# Editing a nanobody against a stress-response A/B barrel protein

The target was a stress-response A/B barrel domain-containing protein from an unclassified Polynucleobacter, and the sequence used may represent a single domain of it. The binder was a nanobody of 112 residues.

Target sequence: MKSTVANVAGYHHVSIYQLLPTALGASRTENTVKLRNWLNQIVANSPEIIGFELIQGNDSSDSANNILMRVVYRNTDGLAKTRSNPEHQKMMAWFSQVSDSKRMNVDYWVSA

Starting nanobody: EVQLVESGGGLVQAGGSLRLSCVASGITVSTSFLAWYRQPPGNERDWVATIYYESTVYADSVKGRFTVSRDNAKNTLYLQMNSLEPEDTATYYCWDYDNEIWGQGTLVTVSS

Backbone model:
Amino acid sequence: MKSTVANVAGYHHVSIYQLLPTALGASRTENTVKLRNWLNQIVANSPEIIGFELIQGNDSSDSANNILMRVVYRNTDGLAKTRSNPEHQKMMAWFSQVSDSKRMNVDYWVSA
Amino acid sequence: EVQLVESGGGLVQAGGSLRLSCVASGITVSTSFLAWYRQPPGNERDWVATIYYESTVYADSVKGRFTVSRDNAKNTLYLQMNSLEPEDTATYYCWDYDNEIWGQGTLVTVSS
């Protein structure tokens, strides 16, 4: 099974992380819905983002709680623009309170 | 190894000012995605402000009173706090979004 977003030419920011079982009075499931909705809103309003996927693990172990996020930017200016977006900054502030703070990131180019 | 060390906290009267410092090592402050957070006694951490290159964003509760700046030669992030109120009493932390590293914090107490 192949991810078509992974083949989009551009600058890829890939993250793997988990949300806490409970945070800010909400369950992991509730916070995952909020995360997904907030990310979808940011992506919809961010023309610099040309690819996006959010994939959750699919078994019942702790590894099943891993989330893989891929954001594809046209170029590195797009990353900088996203990080300067106040709505993204608000989401990241919230994210820091609901995640396990063990996020792993990798950035790289995919050529056409 | 990334390290963030906050300082400059103390006791101040309402209406007063303080400047907090966050000295960084292992990252370059001028190009990093950094924030100030605070934790009031007995409460969860609250976002205060974020800086990335020339972009700064403030929480509504501090807008107009607090200013983020940096000194690139000293690799230091600052938080200038003016017109302090008792509600600003908290331990203040700097935060590195990409490495998910907190400092140890510096306590600010604002008396009426």
């Amino acid at each position: 099974m192949k991810s078509t977003v992974a083949n989009v030419a551009g600058y890829h920011h890939v993250s793997i992380y988990q949300l806490l079982p409970t945070a800010l009075g909400a369950s992991r499931t509730e916070n995952t819905v909020k995360l997904r909705n907030w990310l979808n809103q940011i992506v919809a309003n961010s023309p610099e983002i040309i690819g996006f996927e959010l994939i959750q693990g699919n078994d019942s172990s702790d590894s099943a709680n891993n989330i893989l996020m891929r954001v594809v930017y046209r170029n590195t200016d797009g990353l900088a623009k996203t990080r300067s977006n106040p709505e993204h900054q608000k989401m990241m502030a919230w994210f820091s309170q609901v995640s396990d703070s063990k996020r792993m990131n990798v950035d790289y180019w995919v050529s056409a | 190894e990334v390290q963030l060390v906050e300082s400059g906290g103390g006791l101040v009267q309402a209406g007063g000012s303080l400047r907090l410092s966050c000295v960084a090592s292992g990252i370059t402050v001028s190009t990093s995605f950094l924030a100030w957070y605070r934790q009031p006694p007995g409460n969860e951490r609250d976002w205060v402000a974020t800086i990335y290159y020339e972009s700064t964003v403030y929480a509504d509760s501090v807008k107009g009173r607090f200013t983020v700046s940096r000194d690139n030669a000293k690799n230091t992030l600052y938080l200038q706090m003016n017109s302090l109120e008792p509600e600003d009493t908290a331990t203040y932390y700097c935060w590195d979004y990409d490495n998910e590293i907190w400092g140890q914090g510096t306590l600010v107490t604002v008396s009426s």

The site comprised a largely helical stretch of the target from Leu79 to Gln97, a loop bearing Ser99, Ser101 and Arg103, and Asn105 on a strand. Both chains are numbered sequentially, without an antibody numbering scheme.

The structures and binding effects described here, however plausible, were computed rather than measured. In each round a script edited the nanobody, and the variant was compared with the reference, the best design up to that point.

## Round 1: Glu100 to Asp

Glu100, in the binder's CDR3, formed a salt bridge with target Arg103, lay against Ser101 and hydrogen-bonded to the backbone of Lys102 and Arg103. Predicted affinity following its change to Asp turned out lower. The variant could not be placed reliably on the target. Asp keeps the charge but is one methylene shorter, and may have fallen short of the loop in this arrangement.

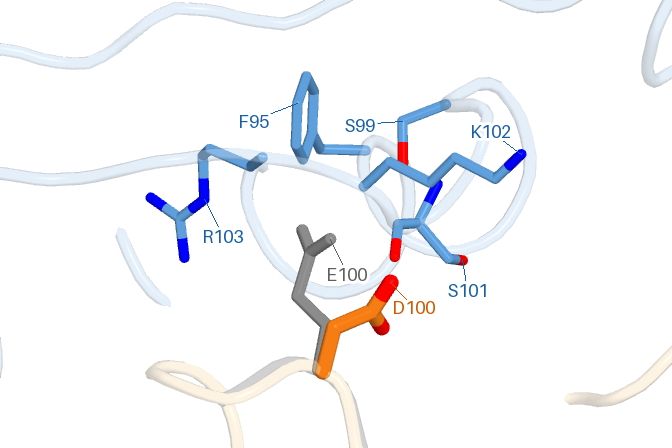
Glu100 to Asp, overlaid on the earlier pose near target Ser101, Lys102 and Arg103, with the old side chain gray, the new one orange and target residues blue. Each close-up shows one of several predicted models, with close polar atoms joined by dashes; the text follows the consensus of the predictions, so the two can differ.

## Round 2: Tyr52 to Phe

Tyr52, in CDR2, rested against target Ala80 and Arg83. As a binder, the Phe variant was predicted to be inferior to the reference, and its position was uncertain. The lost hydroxyl may have mattered, although the starting contacts showed no hydrogen bond to explain why.

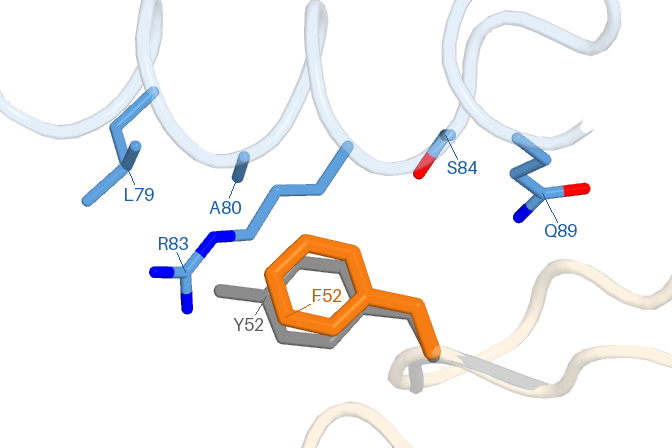
Tyr52 to Phe, overlaid on the earlier pose near target Ala80, Arg83 and Ser84.

## Round 3: Phe33 to Tyr, Val57 to Gln and Asp98 to Trp

Phe33, in CDR1, touched target Arg83, His88, Gln89 and Met92, and Val57, in CDR2, touched Pro86 and Gln89. Asp98, in CDR3, paired with Arg83 and made a backbone hydrogen bond to Asn105. Together the edits were expected to lower affinity. No dependable pose emerged. Losing the salt bridge was one possible cause, but the edits could not be separated.

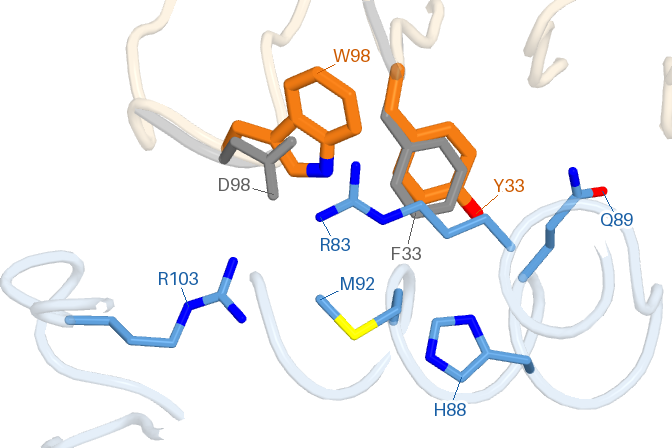
Phe33 to Tyr and Asp98 to Trp, overlaid on the earlier pose near target Arg83, Gln89, Met92 and Arg103.

## Round 4: Val57 to Thr

Val57 presented a branched hydrocarbon to target Pro86 and Gln89. With Thr in its place, the nanobody was predicted to bind far more tightly, and the variant became the reference.

Thr57 kept those contacts and added a hydrogen bond to Gln89, while binder Arg45 gained a backbone hydrogen bond to target Gln97. Thr is nearly the shape of Val, with a hydroxyl replacing a methyl, so it probably supplied a polar partner without disturbing the fit.

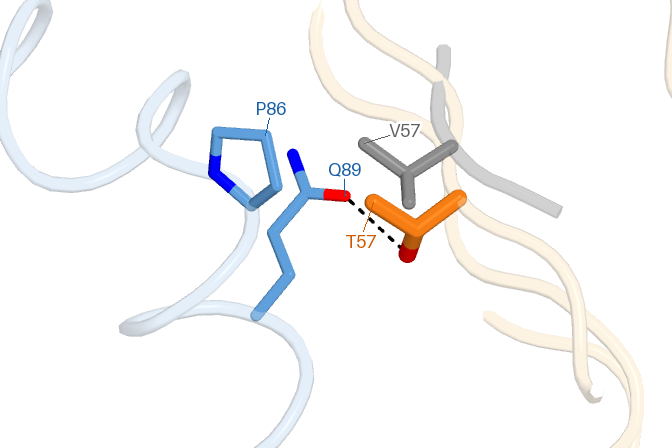
Val57 to Thr beside target Pro86 and Gln89.

## Round 5: Ser32 to Ala and Tyr53 to Gln

Neither Ser32, in CDR1, nor Tyr53, in CDR2, touched the target consistently. Modelled binding after the edits was better than that of the reference, and both were carried forward. Ala32 remained out of steady contact, and Gln53 only grazed target Ala80 and Ser84. These contacts did little to explain the gain.

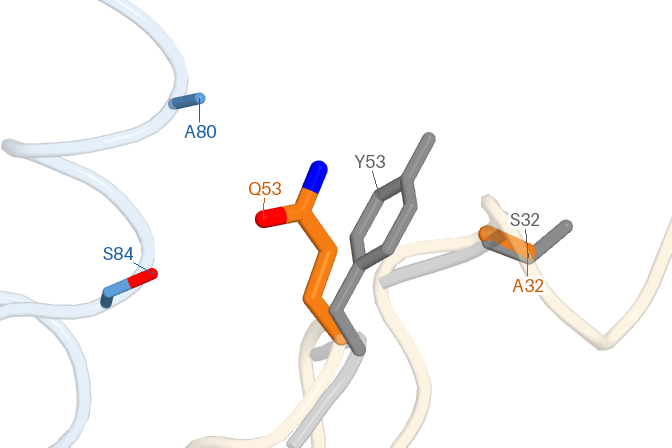
Tyr53 to Gln and Ser32 to Ala, with target Ala80 and Ser84.

## Round 6: Phe33 to Trp, Tyr97 to Gly and Glu100 to Asp

Phe33 lay against target Arg83, His88, Gln89 and Met92. Tyr97, in CDR3, touched Met92 and Ala93 and bonded through its backbone to Arg103, while Glu100 held its salt bridge with Arg103. Computed affinity following these edits turned out higher, and all three entered the reference.

The pose shifted. Trp33 kept the old ring's partners and added hydrogen bonds to Gln89 and the Arg83 backbone. Gly97 retained only the backbone bond, and Asp100 exchanged the salt bridge for hydrogen bonds to target Ser96 and Ser101. In the binder's framework, Tyr37 moved its hydrogen bonding from the Ala93 backbone to Gln89, Trp47 reached Pro86, and Arg45 released Gln97.

Removing the Tyr97 ring may have let the nanobody resettle around the larger Trp, though no edit could be credited alone. Asp100 had been unfavorable by itself, so its value apparently depended on its surroundings.

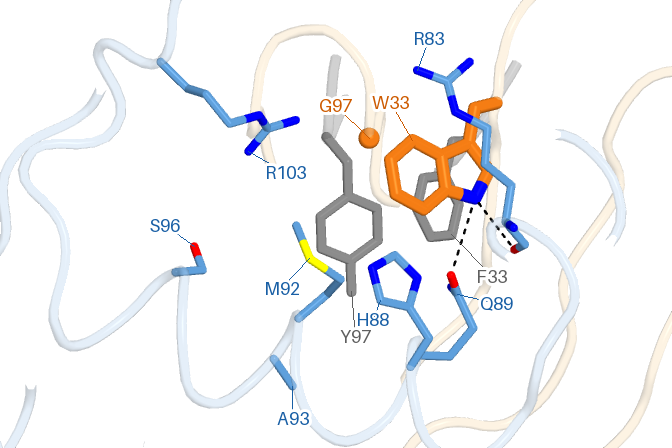
Phe33 to Trp and Tyr97 to Gly among target Arg83, His88, Gln89, Met92 and Arg103.

## Round 7: Gly97 to Leu, Asp98 to Gly and Asp100 to Glu

Gly97 bonded to target Arg103, Asp98 paired with Arg83, and Asp100 bonded to Ser96 and Ser101. The edited nanobody was predicted to be far inferior to the reference. Its placement was unresolved. Added bulk, a missing charge and a longer acid could each have unsettled CDR3.

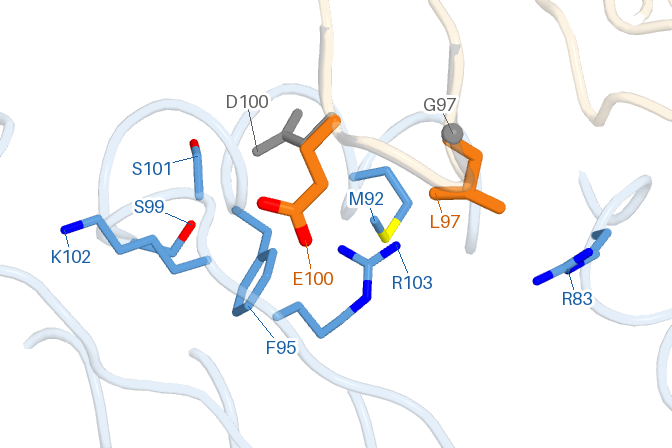
Asp100 to Glu and Gly97 to Leu, overlaid on the earlier pose near target Met92, Ser101 and Arg103.

## Round 8: Tyr52 to Thr, Thr57 to Asp and Gly97 to Tyr

In the reference, Tyr52 touched target Ala80 and now hydrogen-bonded to Arg83. Thr57 now bonded to the Ser84 backbone, and Gly97 to Arg103. The combination was expected to lower affinity sharply. No binding mode could be trusted. Thr52 probably lacked the reach of Tyr, Asp57 put a charge near a backbone carbonyl, and Tyr97 may no longer have suited the shifted pose.

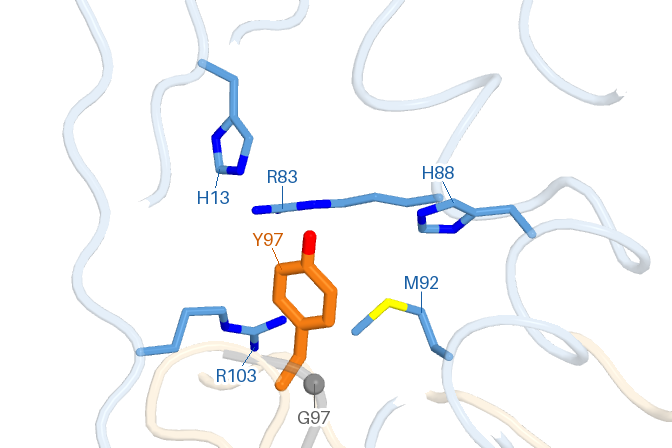
Gly97 to Tyr near target Arg83, His88, Met92 and Arg103.

## Round 9: Asp100 to Thr

Asp100 sat against target Ser96 and Ser101, hydrogen-bonding to both. With Thr there, the nanobody was predicted to bind far more loosely.

Thr100 merely brushed Arg103. Binder Trp102 also lost its hydrogen bond to Ser96, and Trp33 its close fit against Gln89. A carboxylate can accept hydrogen bonds at both oxygens, and a lone hydroxyl apparently could not bridge the serines in the same way.

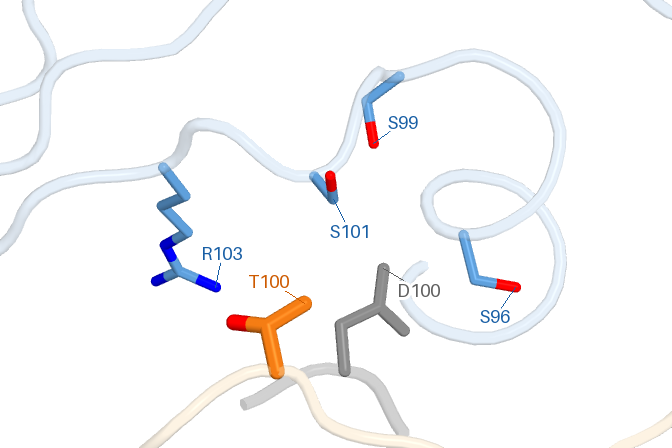
Asp100 to Thr near target Ser96, Ser101 and Arg103.

## Round 10: Asp98 to Pro

Asp98 formed the salt bridge with target Arg83. Computed binding after its change to Pro was far worse than that of the reference, with no well-defined pose. Pro removes the charge and constrains the backbone, and either effect could have been responsible.

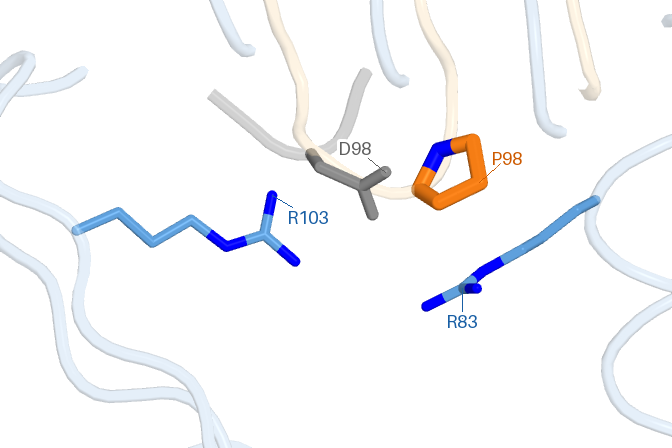
Asp98 to Pro near target Arg83 and Arg103.

## Round 11: Thr57 to Ile and Gly97 to Leu

Thr57 lay against target Ser84 and bonded to its backbone, while Gly97 bonded to Arg103. Predicted affinity following the edits turned out far lower.

Ile57 touched Pro86 instead, and Leu97 reached Met92 while keeping the backbone bond. Binder Trp33 lost its hydrogen bond to Gln89, Asp100 its bond to Ser101, and Trp102 its fit against Ser96. The new nonpolar contacts seemingly did not repay these losses.

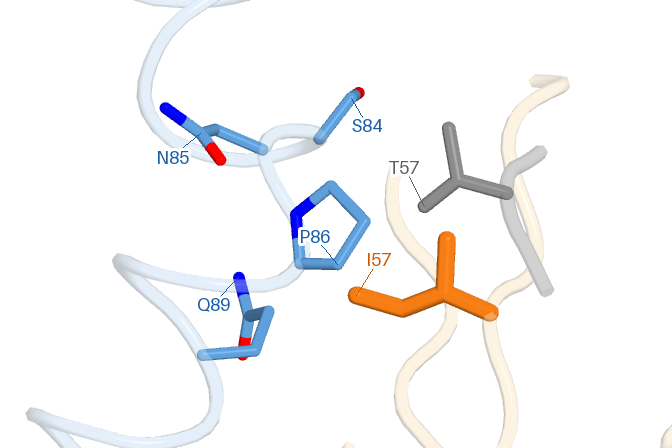
Thr57 to Ile near target Ser84, Pro86 and Gln89.

## Round 12: Thr50 to Asp and Ser55 to Thr

In CDR2, Thr50 hydrogen-bonded to target Gln89 and Ser55 to Ser84. The edits were predicted to make the binder far inferior to the reference. The variant found no convincing position. Asp50 may have buried an unpaired charge, or the extra methyl of Thr55 may have crowded Ser84.

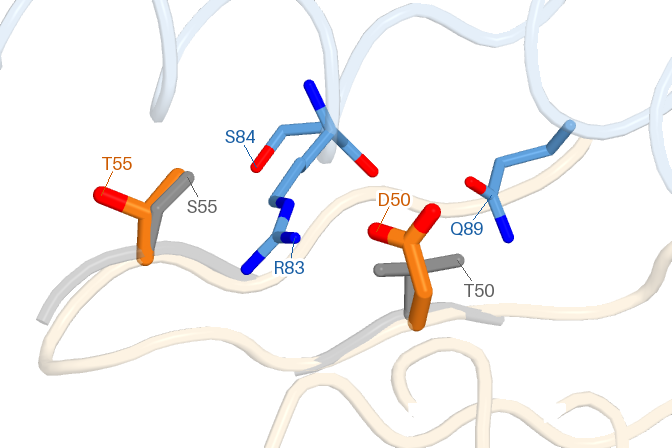
Thr50 to Asp and Ser55 to Thr, overlaid on the earlier pose near target Arg83, Ser84 and Gln89.

## Round 13: Gly97 to Tyr and Asp100 to Thr

Gly97 and Asp100 linked CDR3 to target Arg103, Ser96 and Ser101. Replacing them was expected to lower affinity greatly. The pose was uncertain. Thr100 alone had already been very costly in the prediction, and restoring Tyr97 did not rescue it.

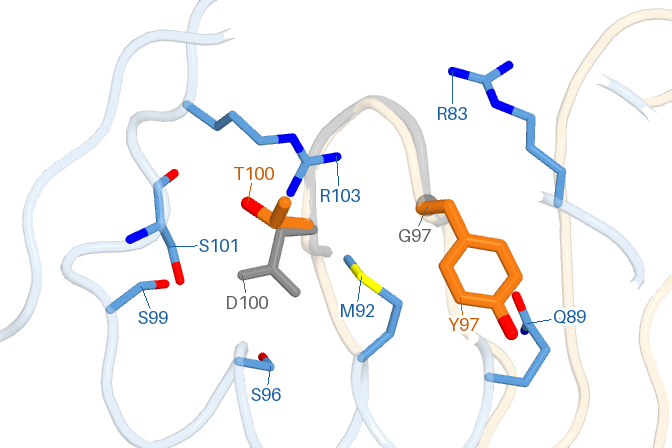
Asp100 to Thr and Gly97 to Tyr, overlaid on the earlier pose near target Met92, Ser96, Ser101 and Arg103.

## Round 14: Trp95 to His and Asp98 to Tyr

Trp95, in CDR3, rested on target Met92, and Asp98 paired with Arg83. With both edits in place, the nanobody was predicted to bind far more loosely and could not be positioned reliably. His offers methionine less nonpolar surface, and Tyr offers arginine no countercharge, so both may have contributed.

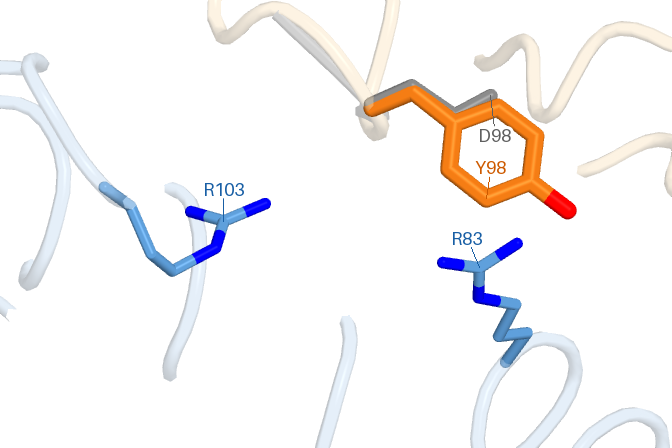
Asp98 to Tyr, overlaid on the earlier pose near target Arg83 and Arg103.

## Round 15: Asp98 to Glu

Asp98 met target Arg83 with a short acidic side chain. Modelled binding after its change to Glu was worse than that of the reference.

Glu98 kept the salt bridge and added a backbone hydrogen bond to target Asn105, but binder Trp33 lost its hold on Gln89 and Met92. The extra methylene may have altered the spacing between the proteins, suggesting that length mattered as well as charge.

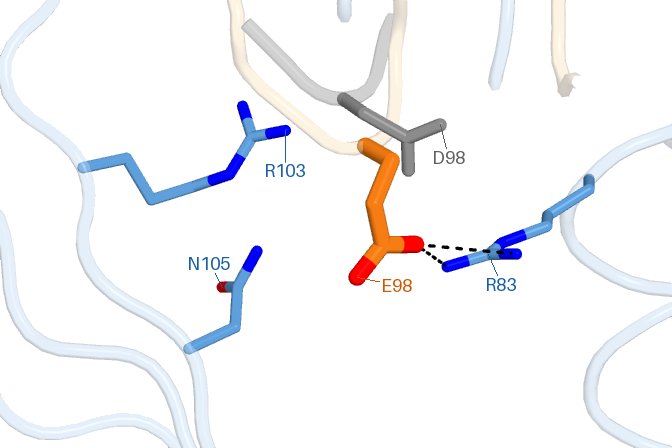
Asp98 to Glu with target Arg83, Arg103 and Asn105.

## Round 16: Thr50 to Ile and Gly97 to Ala

Thr50 touched and hydrogen-bonded to target Gln89, and Gly97 bonded to Arg103. Computed affinity following the edits turned out far lower.

The nanobody took a different pose, in which Ile50 touched Gln89 and Ala93 without a hydrogen bond and Ala97 kept the backbone bond. Either the missing hydroxyl or the added bulk might have displaced it.

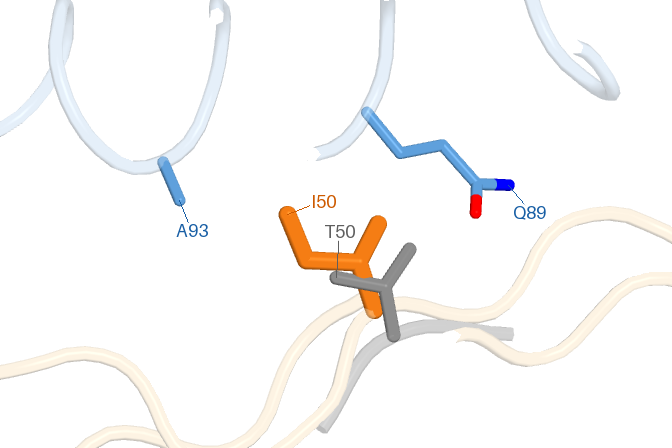
Thr50 to Ile near target Gln89 and Ala93, with the old binder overlaid on the new pose.

## Round 17: Tyr52 to Pro and Gly97 to Asp

Tyr52 lay against target Ala80 and Arg83, bonding to the latter, and Gly97 bonded to Arg103. As a binder, the variant was predicted to be far inferior to the reference.

Pro52 made no lasting contact, whereas Asp97 formed salt bridges with Arg83 and Arg103. The pose shifted, and binder Trp33 gained Ala80 but lost His88 and its hydrogen bonds to Arg83 and Gln89. The new charge pairs apparently could not offset the disturbed aromatic contacts.

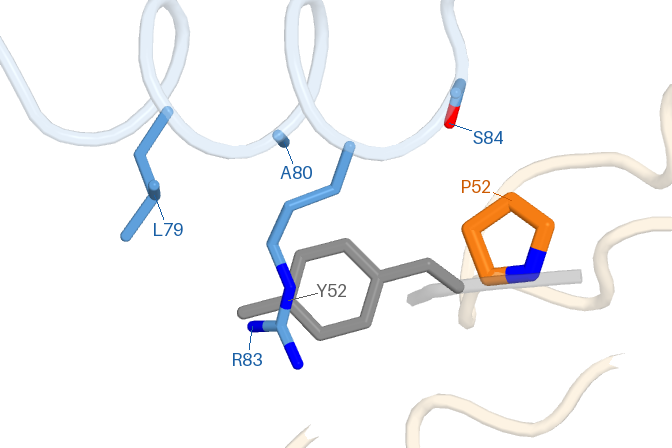
Tyr52 to Pro near target Leu79, Ala80, Arg83 and Ser84.

## Round 18: Gly97 to Tyr and Asp100 to Tyr

Gly97 bonded to target Arg103, and Asp100 to Ser96 and Ser101. Tyr at both positions was expected to lower affinity markedly. No credible pose resulted. The rings may have crowded the interface, and the carboxylate that had joined the serines was gone.

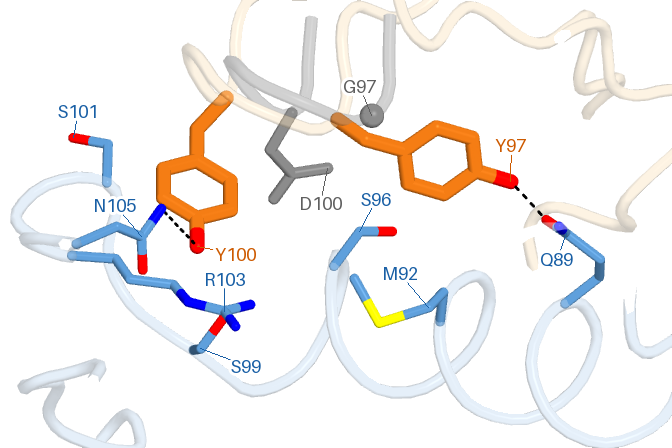
Asp100 to Tyr and Gly97 to Tyr near target Met92, Ser96, Ser101 and Arg103.

## The resulting design

The best design was the reference from round 6, carrying Ser32 to Ala, Phe33 to Trp, Tyr53 to Gln, Val57 to Thr, Tyr97 to Gly and Glu100 to Asp. It was predicted to bind far better than the starting nanobody, and its interface was modelled with confidence.

Final nanobody: EVQLVESGGGLVQAGGSLRLSCVASGITVSTAWLAWYRQPPGNERDWVATIYQESTTYADSVKGRFTVSRDNAKNTLYLQMNSLEPEDTATYYCWDGDNDIWGQGTLVTVSS

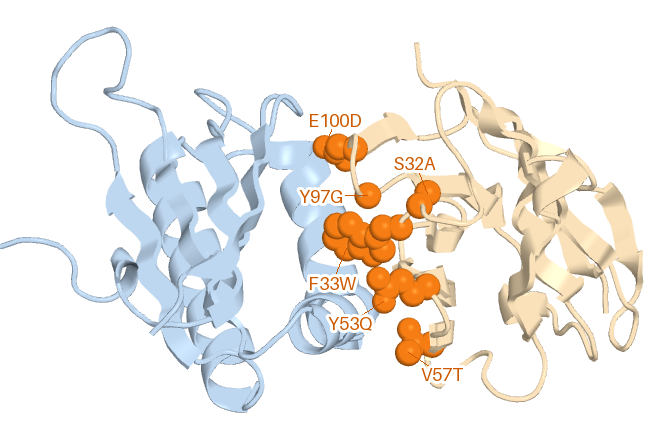
The whole final complex, with the target pale blue, the binder pale orange and side chains that differ from the start as orange spheres.

## What the target asked of a binder

On the target's helical surface, the predictions favored aromatic side chains, several of which also made hydrogen bonds. Binder Trp33 spanned Arg83, His88, Gln89 and Met92, Tyr52 met Ala80 and Arg83, and Trp95 covered Met92. The framework residues Tyr37 and Trp47 flanked Gln89, and Trp102 met Ser96, although none of these was varied.

Small hydroxyl-bearing residues were favored in CDR2, with Thr50 facing target Gln89 and Ser55 and Thr57 facing Ser84. Thr57 gave the only gain traceable to a single edit. In CDR3 the final pose favored short acids, Asp98 for target Arg83 and Asp100 for Ser96 and Ser101. Gly97 also appeared preferred in that pose, but its replacements always came with other edits.

The predictions argued against removing or lengthening the acid at binder position 98, replacing Asp100 in the final pose, or giving up Tyr52 and the CDR2 hydroxyls. Added nonpolar contacts and salt bridges brought no predicted benefit when Trp33 lost its bond to target Gln89 along the way.